# A minibinder along a strand edge of a phospholipase B-like protein

The surface this binder covers is an exposed β-strand edge, flanked by helices and loops, on a phospholipase B-like protein from Prymnesiophyceae. All structures and binding effects here are model predictions, and experiments might show something different.

Target sequence: MGGGIGGMFWRFLVAADEQVDRFIVRDSDSRLNSRERLAVEEWIQSGTLVHSLRDHPNHDRPLNGGMWGGRKGAVPDMATLIRKSTDKEKYGGDLDFLNEQIWTRRAVKASQMAHDAYSCNKYPNSRPFPTRRPSDYQHVGQVFFGDGRPRMPDITDFLITTKAPPECRGQPTWENG

Starting binder, 63 residues: EDVLVKVYVFPDNRVVIALKGNSKRIVFVNVDVDKNGDEPKVTVTVDDVDPDITVRIEVEIID

Predicted complex (target, then binder):
């Protein structure tokens, strides 16, 4: 059962690989866009250990499973953390592990950057995205189906109806983030 | 060859993209996973590569 509970957590082992300088975690049904590229570039240039992207109202945890990155040194004991979690048969998934065991670490909290379109007043070290949201509501983590069509309810039910708070706007007129 | 990128592809649609080594270079890769066949087909492309770097890609599909 390599893809079961233990396999779910294998994605985090990259953080303990001493040959890895940095990594990002994504979903394979999303596509890299310029909004994400520029945000990740700011993170890399900053030298901070952990990066979070929150670009949709449903990205409501400090770290979201397919929208974060890390550098060597952020979680050197990752293998131990995973083993302890799996020994307790905790089945809350990778999102709970990420926010309960990784985001809470002192080193991570002291060295993190977040680009956040909707929750800048809720989470520390948040900053606006460096780019205006395009008119087609492209977003980091946007889901595409196998035929290339975007999952439209993510846009029509959320992004169209939700303005970015003023503190999350890179410029005052960027009402959609 | 200055930059090694390792791409890990998981069955639950999660992908990890890792830069190996000590490079401060920025490399953007696109990962497309096509699951229509008997096995996942992974295509990785590299964007906006500085002309003085060489990017090597290794892909590992986790079952």
């Amino acid at each position: 059962m390599g893809g079961g509970i233990g396999g779910m957590f294998w994605r985090f082992l990259v953080a303990a690989d001493e040959q890895v300088d940095r990594f990002i975690v994504r979903d394979s049904d999303s596509r890299l866009n310029s909004r994400e590229r520029l945000a990740v570039e700011e993170w890399i240039q900053s030298g901070t250990l952990v990066h979070s992207l929150r670009d949709h109202p449903n990205h409501d945890r400090p770290l979201n499973g397919g929208m974060w990155g890390g550098r060597k040194g952020a979680v050197p004991d990752m293998a131990t953390l995973i083993r302890k979690s799996t020994d307790k048969e905790k089945y809350g998934g990778d999102l709970d592990f990420l926010n309960e065991q990784i985001w809470t670490r002192r080193a991570v909290k002291a060295s993190q950057m977040a680009h956040d379109a909707y929750s800048c007043n809720k989470y520390p070290n948040s900053r606006p995205f460096p780019t205006r949201r395009p008119s087609d509501y492209q977003h980091v983590g946007q889901v595409f189906f196998g035929d290339g069509r975007p999952r439209m309810p993510d846009i029509t039910d959320f992004l169209i109806t939700t303005k970015a708070p003023p503190e999350c706007r890179g410029q005052p007129t960027w009402e959609n983030g | 060859e200055d930059v090694l990128v390792k791409v890990y592809v998981f069955p639950d649609n999660r992908v990890v993209i890792a830069l190996k080594g000590n490079s401060k270079r920025i490399v953007f890769v696109n990962v497309d996973v096509d699951k229509n066949g008997d096995e996942p087909k992974v295509t990785v492309t590299v964007d906006d590569v500085d002309p003085d770097i060489t990017v090597r890609i290794e892909v590992e599909i986790i079952d």

The binder's second strand pairs with the target's Asp21 to Ser28, while its loops reach the helices carrying the target's Arg11 and Arg37. Each trial makes replacements in the parent sequence, the best binder so far, and is compared with it.

## The flanking helix and the end of the paired strand

In trial 1, modeling suggests that with Ile26Tyr and Asn30Gln the binder gains affinity. Ile26 lies against the target's Glu41 and Ile44, whereas the tyrosine spans its Arg22, Ile24 and Ile44. Asn30 only grazes the target's Leu32; the longer glutamine hydrogen-bonds to the target backbone there and at Ser30. Either could help, and both are carried forward.

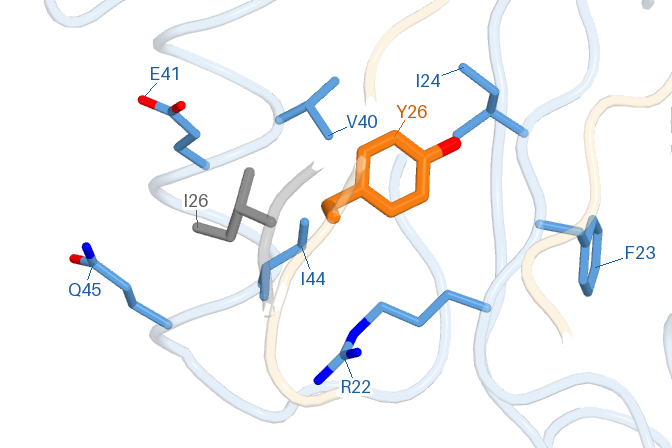
Ile26Tyr near the target's Arg22, Ile24 and Ile44, with the old side chain gray, the new one orange and target residues blue. In every panel, a dashed line is a polar contact in that particular model; a bond that most other predictions lack is treated as absent in the text.

With Leu19Gln and Lys20Leu in place in trial 2, predicted binding rises. Gln19 keeps the backbone pairing and adds a hydrogen bond to the target's Arg22. Leu20 still rests on the target's Gln19 and Val20 but gives up the lysine's salt bridge to Asp17, which appears dispensable. Both join the parent sequence.

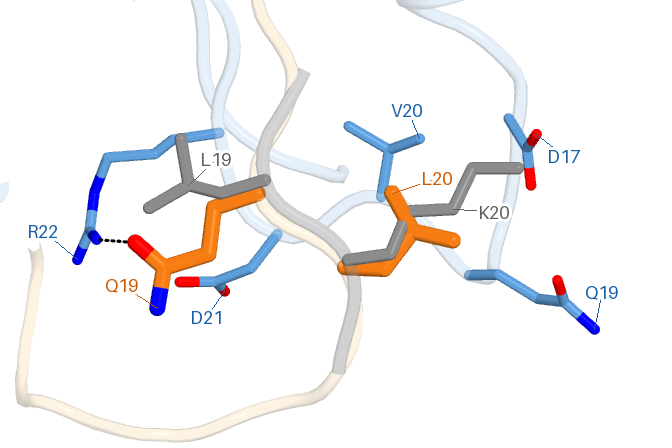
Leu19Gln and Lys20Leu beside the target's Asp17, Gln19, Val20 and Arg22.

In trial 3, the combination of Asp12Ser, Gln19Met, Asp47Asn and Ile62Ala sharply decreases predicted affinity. Salt bridges from the binder's Asp12 and Asp47 to the target's Arg11 and Arg37 disappear, and methionine substitutes packing for the hydrogen bond to its Arg22. Ala62 loses a marginal contact. The lost polar interactions are a plausible cause.

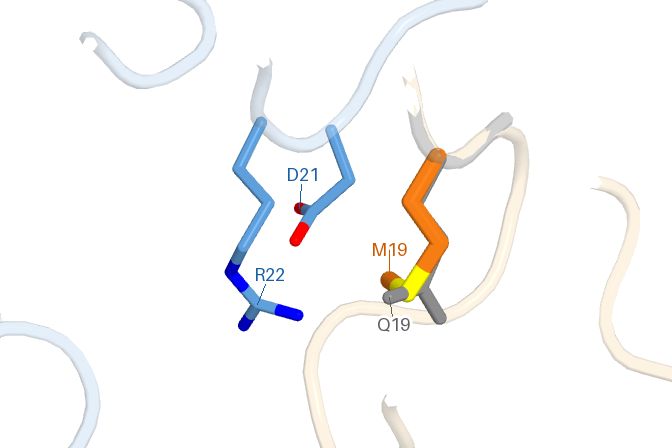
Gln19Met beside the target's Asp21 and Arg22.

Per the model, binding after Gly21Tyr and Val29Phe in trial 4 moves steeply downward. Tyr21 keeps the backbone bond to the target's Gln19, and Phe29, like valine, hardly reaches its Leu32. These contacts explain little, though the loop may need glycine's conformational freedom.

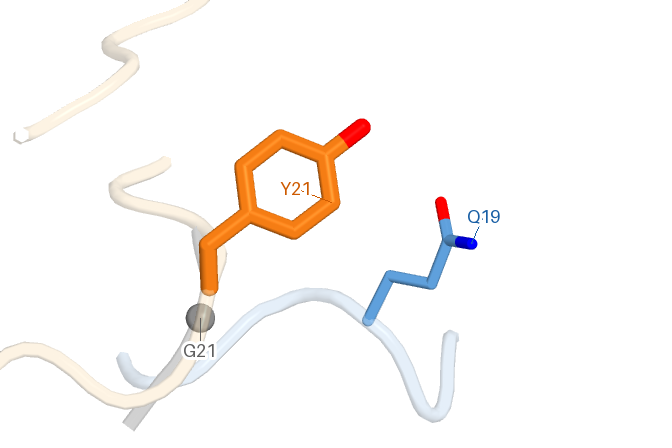
Gly21Tyr next to the target's Gln19.

## The middle of the strand and its surroundings

Trial 5 introduces Asn13Gly and Arg14Gln, and the modeled binder loses much of its affinity. Gly13 preserves the backbone bonds to the target's Ser28. The binder's Arg14, however, lies along the target's Val25, Gly65 and Gly66 and forms salt bridges with Asp27 and Asp94. The shorter, neutral glutamine manages only a hydrogen bond to Asp27 and contact with the target's Arg11.

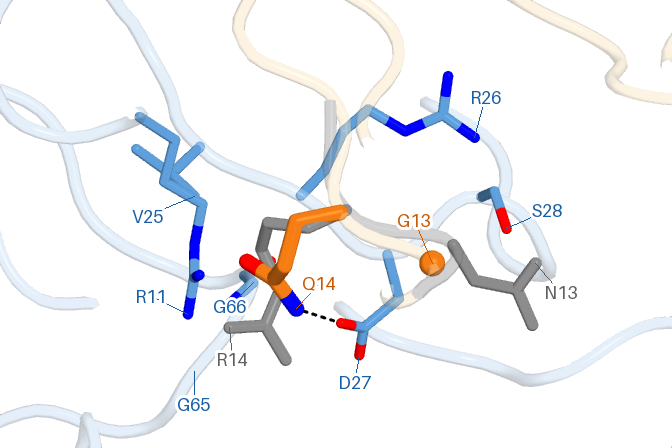
Arg14Gln and Asn13Gly among the target's Arg11, Val25, Asp27 and Ser28.

With Val16Ile, Ser23Pro, Asp47Val and Ile62Phe in trial 6, computed binding rises. Ile16 stays on the target's Arg11 and Val25, while Pro23 settles against its Asp21 and may stiffen the binder's loop. Val47 trades the salt bridge to the target's Arg37 for nonpolar contact with Leu32. Phe62 reaches the target's Met1 and Trp10, which isoleucine scarcely approaches. The binder's Gln19 loses its side-chain hydrogen bond. The credit cannot be divided, and all four are carried forward.

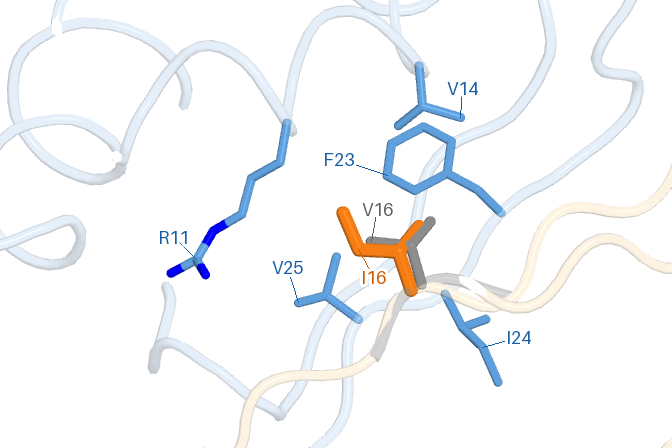
Val16Ile near the target's Arg11, Val14 and Val25.

In trial 7, the set Val15Ala, Ile17Phe, Phe28Tyr and Gln30His greatly decreases predicted affinity. In the parent, Val15 and Ile17 pair with the target's Arg26 and Ile24, while Phe28 and Gln30 flank its Leu32. The variant has no reliable docked structure, so its contacts cannot explain the loss.

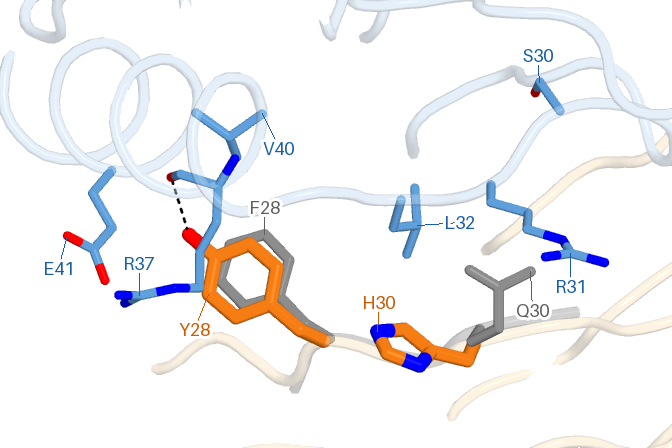
Phe28Tyr and Gln30His near the target's Arg31, Leu32, Arg37 and Glu41.

Per the model, Val15Trp and Ile17Leu in trial 8 move binding far downward. Strand pairing survives, leucine still touches the target's Ile24, and tryptophan adds contacts with its Asp27 and Leu32. The cause is unclear, though both replacements remove β-branched residues, which generally favor strands.

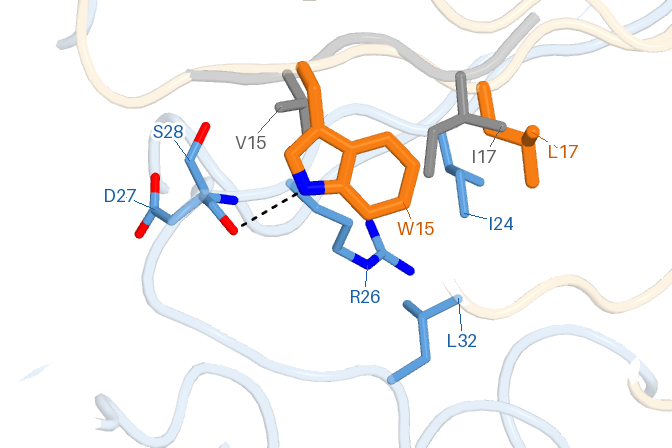
Val15Trp and Ile17Leu along the target's Ile24, Arg26, Asp27 and Leu32.

## The charged patches

Modeling suggests that with Arg14Tyr and Val31Ile, in trial 9, the binder loses affinity. Tyrosine keeps much of the arginine's packing and hydrogen-bonds to the target's Asp94, but forms no salt bridges. Position 31 remains peripheral, so the missing charge is the likelier cause.

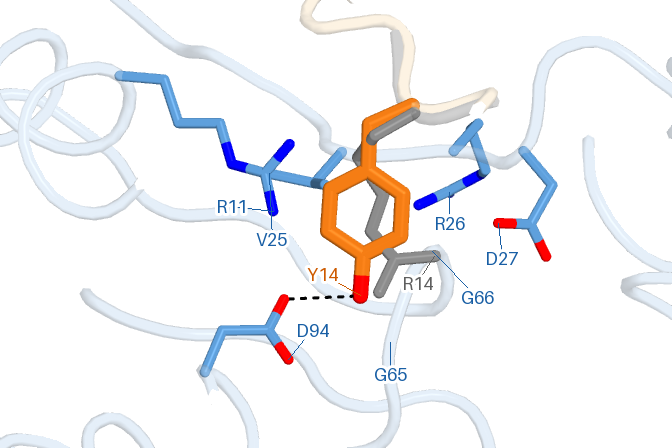
Arg14Tyr among the target's Val25, Asp27, Gly65 and Asp94.

With Asp12Met and Asp48Glu in trial 10, predicted binding falls. Glu48 preserves the salt bridge to the target's Arg37, whereas Met12 abandons the one to Arg11 and finds no stable partner. As in trial 3, this suggests that the binder's Asp12 is useful.

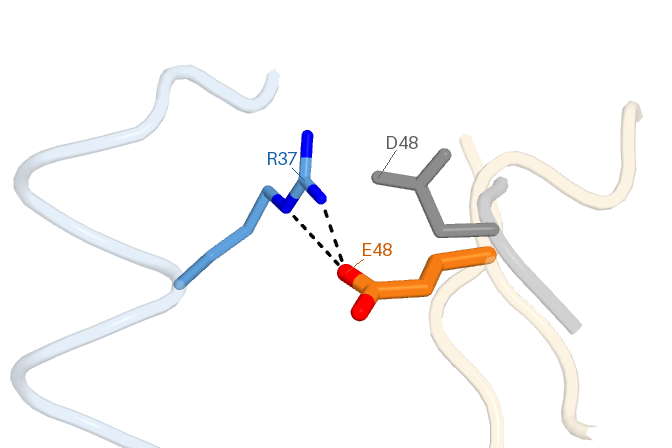
Asp48Glu beside the target's Arg37.

In trial 11, the pair Arg14Ser and Ile16Glu decreases computed affinity. Serine is too short to reach the target's Asp94 and only brushes Asp27. Glu16 touches the target's Arg11 without a salt bridge and loses isoleucine's contact with Val25, a nonpolar partner ill suited to a carboxylate.

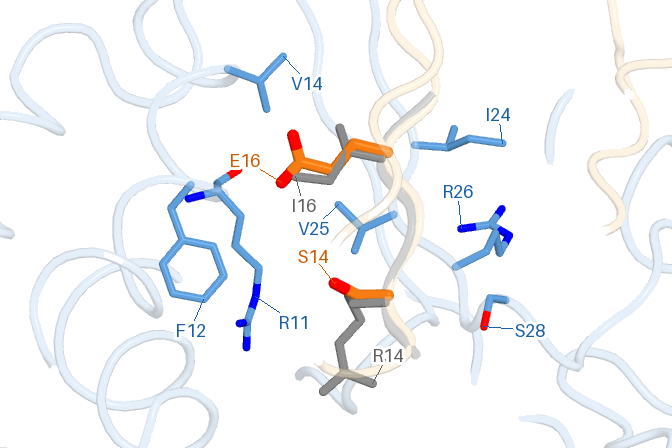
Arg14Ser and Ile16Glu near the target's Arg11, Val14 and Val25.

## Both ends of the paired strand

Per the model, binding after Ala18Tyr and Leu20Asn in trial 12 drops steeply. Alanine touches just the target's Val20; tyrosine also reaches its Val14 and Phe23. Asn20 exchanges leucine's packing for a hydrogen bond to the backbone of the target's Gln19. Crowding at position 18 or lost nonpolar cover could be responsible.

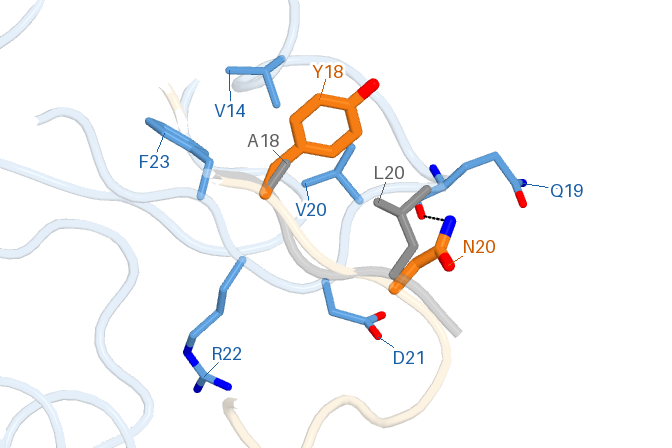
Ala18Tyr and Leu20Asn near the target's Val14, Gln19, Val20 and Phe23.

Trial 13 brings Asn13Trp and Val29Leu, and modeling suggests a large loss of affinity. Tryptophan keeps the backbone bonds to the target's Ser28 and adds packing there and on Asp29, while position 29 of the binder stays marginal. These contacts do not account for the drop.

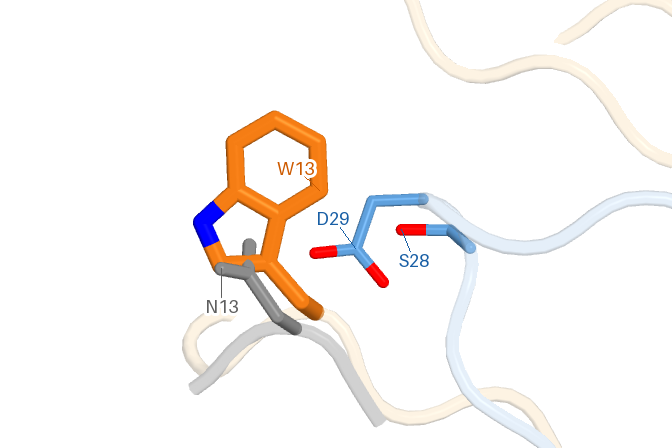
Asn13Trp beside the target's Ser28 and Asp29.

With Arg14Trp and Phe28Thr in trial 14, predicted binding falls. Tryptophan covers much of the arginine's site but cannot form its salt bridges. Phe28 spans the target's Leu32, Arg37, Val40 and Glu41, of which the small threonine retains only Arg37. Either loss could matter.

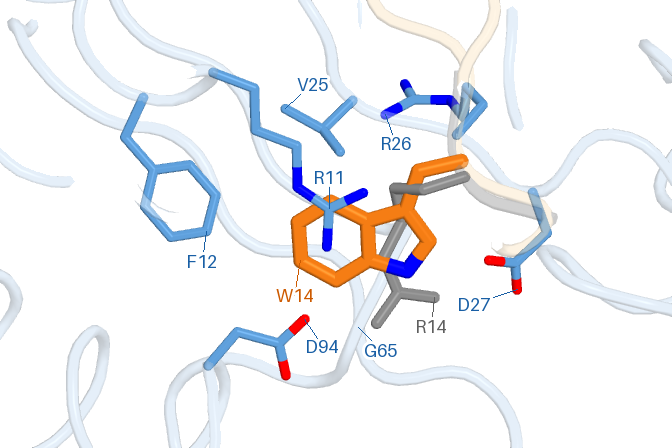
Arg14Trp among the target's Arg11, Phe12, Val25 and Asp94.

In trial 15, the pair Gln19Leu and Val33Thr greatly decreases modeled affinity. Leucine keeps the backbone pairing and leans on the target's Arg22; threonine, like valine, touches its Ser28. The binder's Asn22 and Pro23 lose contacts with the target's Asp21, and Tyr26 leaves Arg22. Together with trials 2 and 3, this hints that position 19 prefers a polar residue.

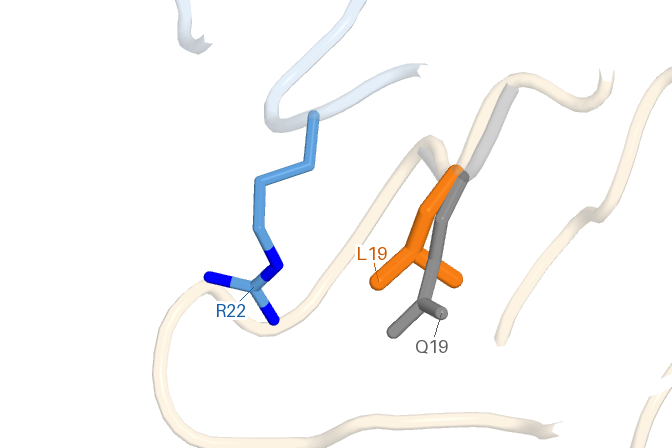
Gln19Leu against the target's Arg22.

Per the model, Asn13Tyr, Val15Ile, Ala18Ser and Asp48Glu in trial 16 send binding sharply downward. Positions 13 and 15 stay paired, and Ser18 touches the target's Phe23 in place of Val20. Glu48 keeps its salt bridge but now approaches the target's Glu41, a possible repulsion. No single cause stands out.

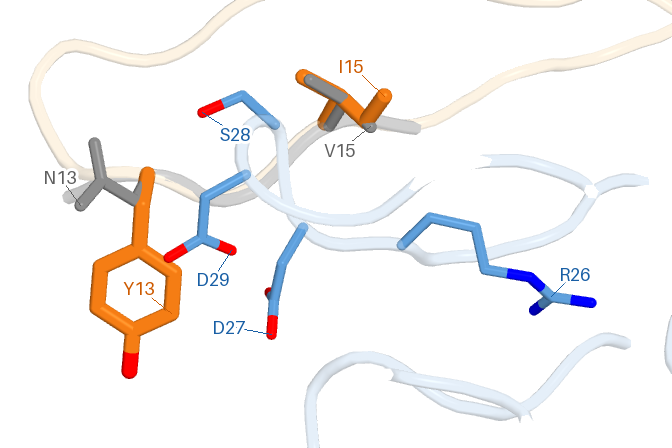
Val15Ile and Asn13Tyr along the target's Arg26 to Asp29.

## The helices and the strand between them

Modeling suggests that with Phe10Ser and Arg14Leu, in trial 17, the binder loses much of its affinity. The replacements remove the ring lying on the target's Trp10 and Arg11 and the charge facing its Asp27 and Asp94. No dependable binding pose emerges, so new contacts cannot be read.

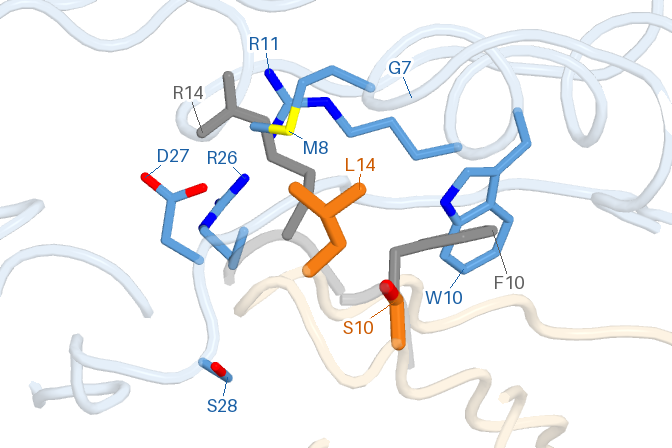
Arg14Leu and Phe10Ser near the target's Trp10, Arg11 and Asp27.

With Ile16Thr, Pro23Ser, Tyr26Phe and Phe28Met in trial 18, computed binding falls. Phe26 and Met28 touch more of the target, including Ile24, but Thr16 leaves its Val25 and Ser23 barely reaches its Asp21. Salt bridges from the binder's Asp12 to the target's Arg11, and from Arg14 to Asp27, also vanish, perhaps outweighing the broader packing.

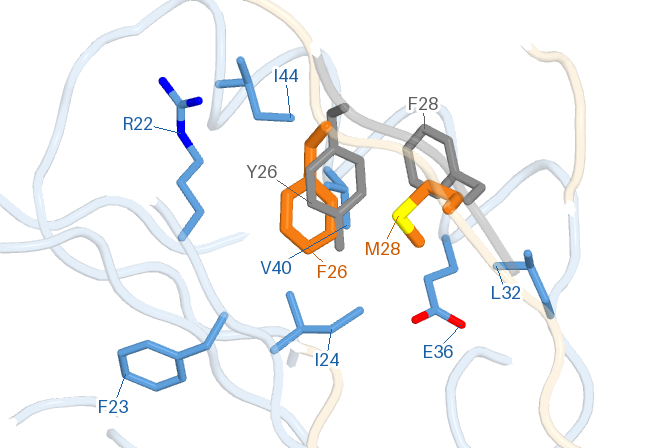
Phe28Met and Tyr26Phe near the target's Ile24, Leu32, Val40 and Ile44.

In trial 19, the set Val15Asn, Ala18Val, Gly21Tyr and Val31Thr sharply decreases predicted affinity. In the parent, Val15, Ala18 and Gly21 follow the strand edge from the target's Arg26 to Val20, while Val31 is peripheral. The variant's placement is too uncertain to explain the result.

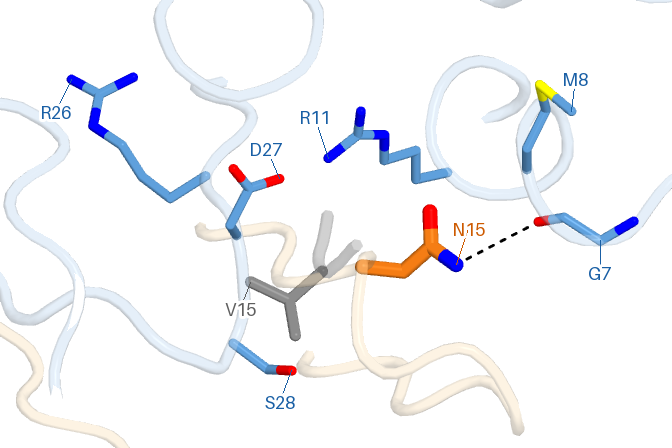
Val15Asn near the target's Arg26, Asp27 and Ser28.

## What this surface asks of a binder

The best design comes from trial 6 and includes the replacements of trials 1 and 2. It is predicted to bind far better than the starting binder, with a confidently modeled interface.

Final sequence: EDVLVKVYVFPDNRVIIAQLGNPKRYVFVQVDVDKNGDEPKVTVTVVDVDPDITVRIEVEIFD

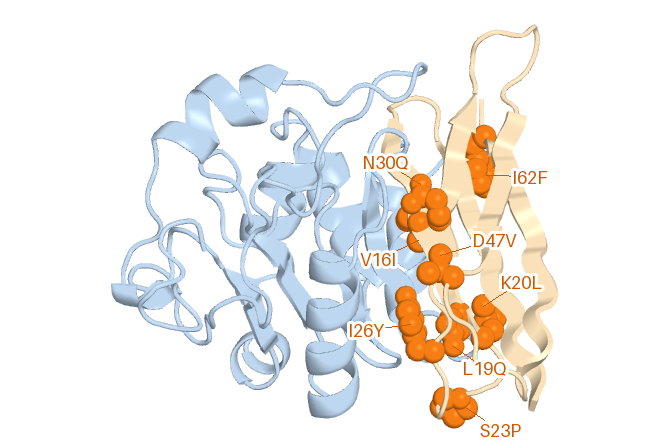
The final complex, with the target pale blue, the binder pale orange and side chains that differ from the start as orange spheres.

Because replacements always come in groups, preferences at single positions are inferences. The predictions favor backbone pairing through binder positions 13, 15, 17 and 19, with β-branched nonpolar residues at 15 to 17, alanine at 18 and glutamine at 19. They favor Arg14 facing the target's Asp27 and Asp94, with the binder's Asp12 and Asp48 opposite the target's Arg11 and Arg37.

Around this core, they favor aromatic binder residues at 10 and 62 on the target's Trp10, and at 26 and 28 on the helix bearing its Val40 and Ile44. The binder's Leu20, Pro23, Gln30 and Val47 complete the rim.

They disfavor removing the charge at binder position 12 or 14, or putting bulky rings at 13, 15, 18 or 21. Extra contacts alone do not ensure better predicted binding on this surface.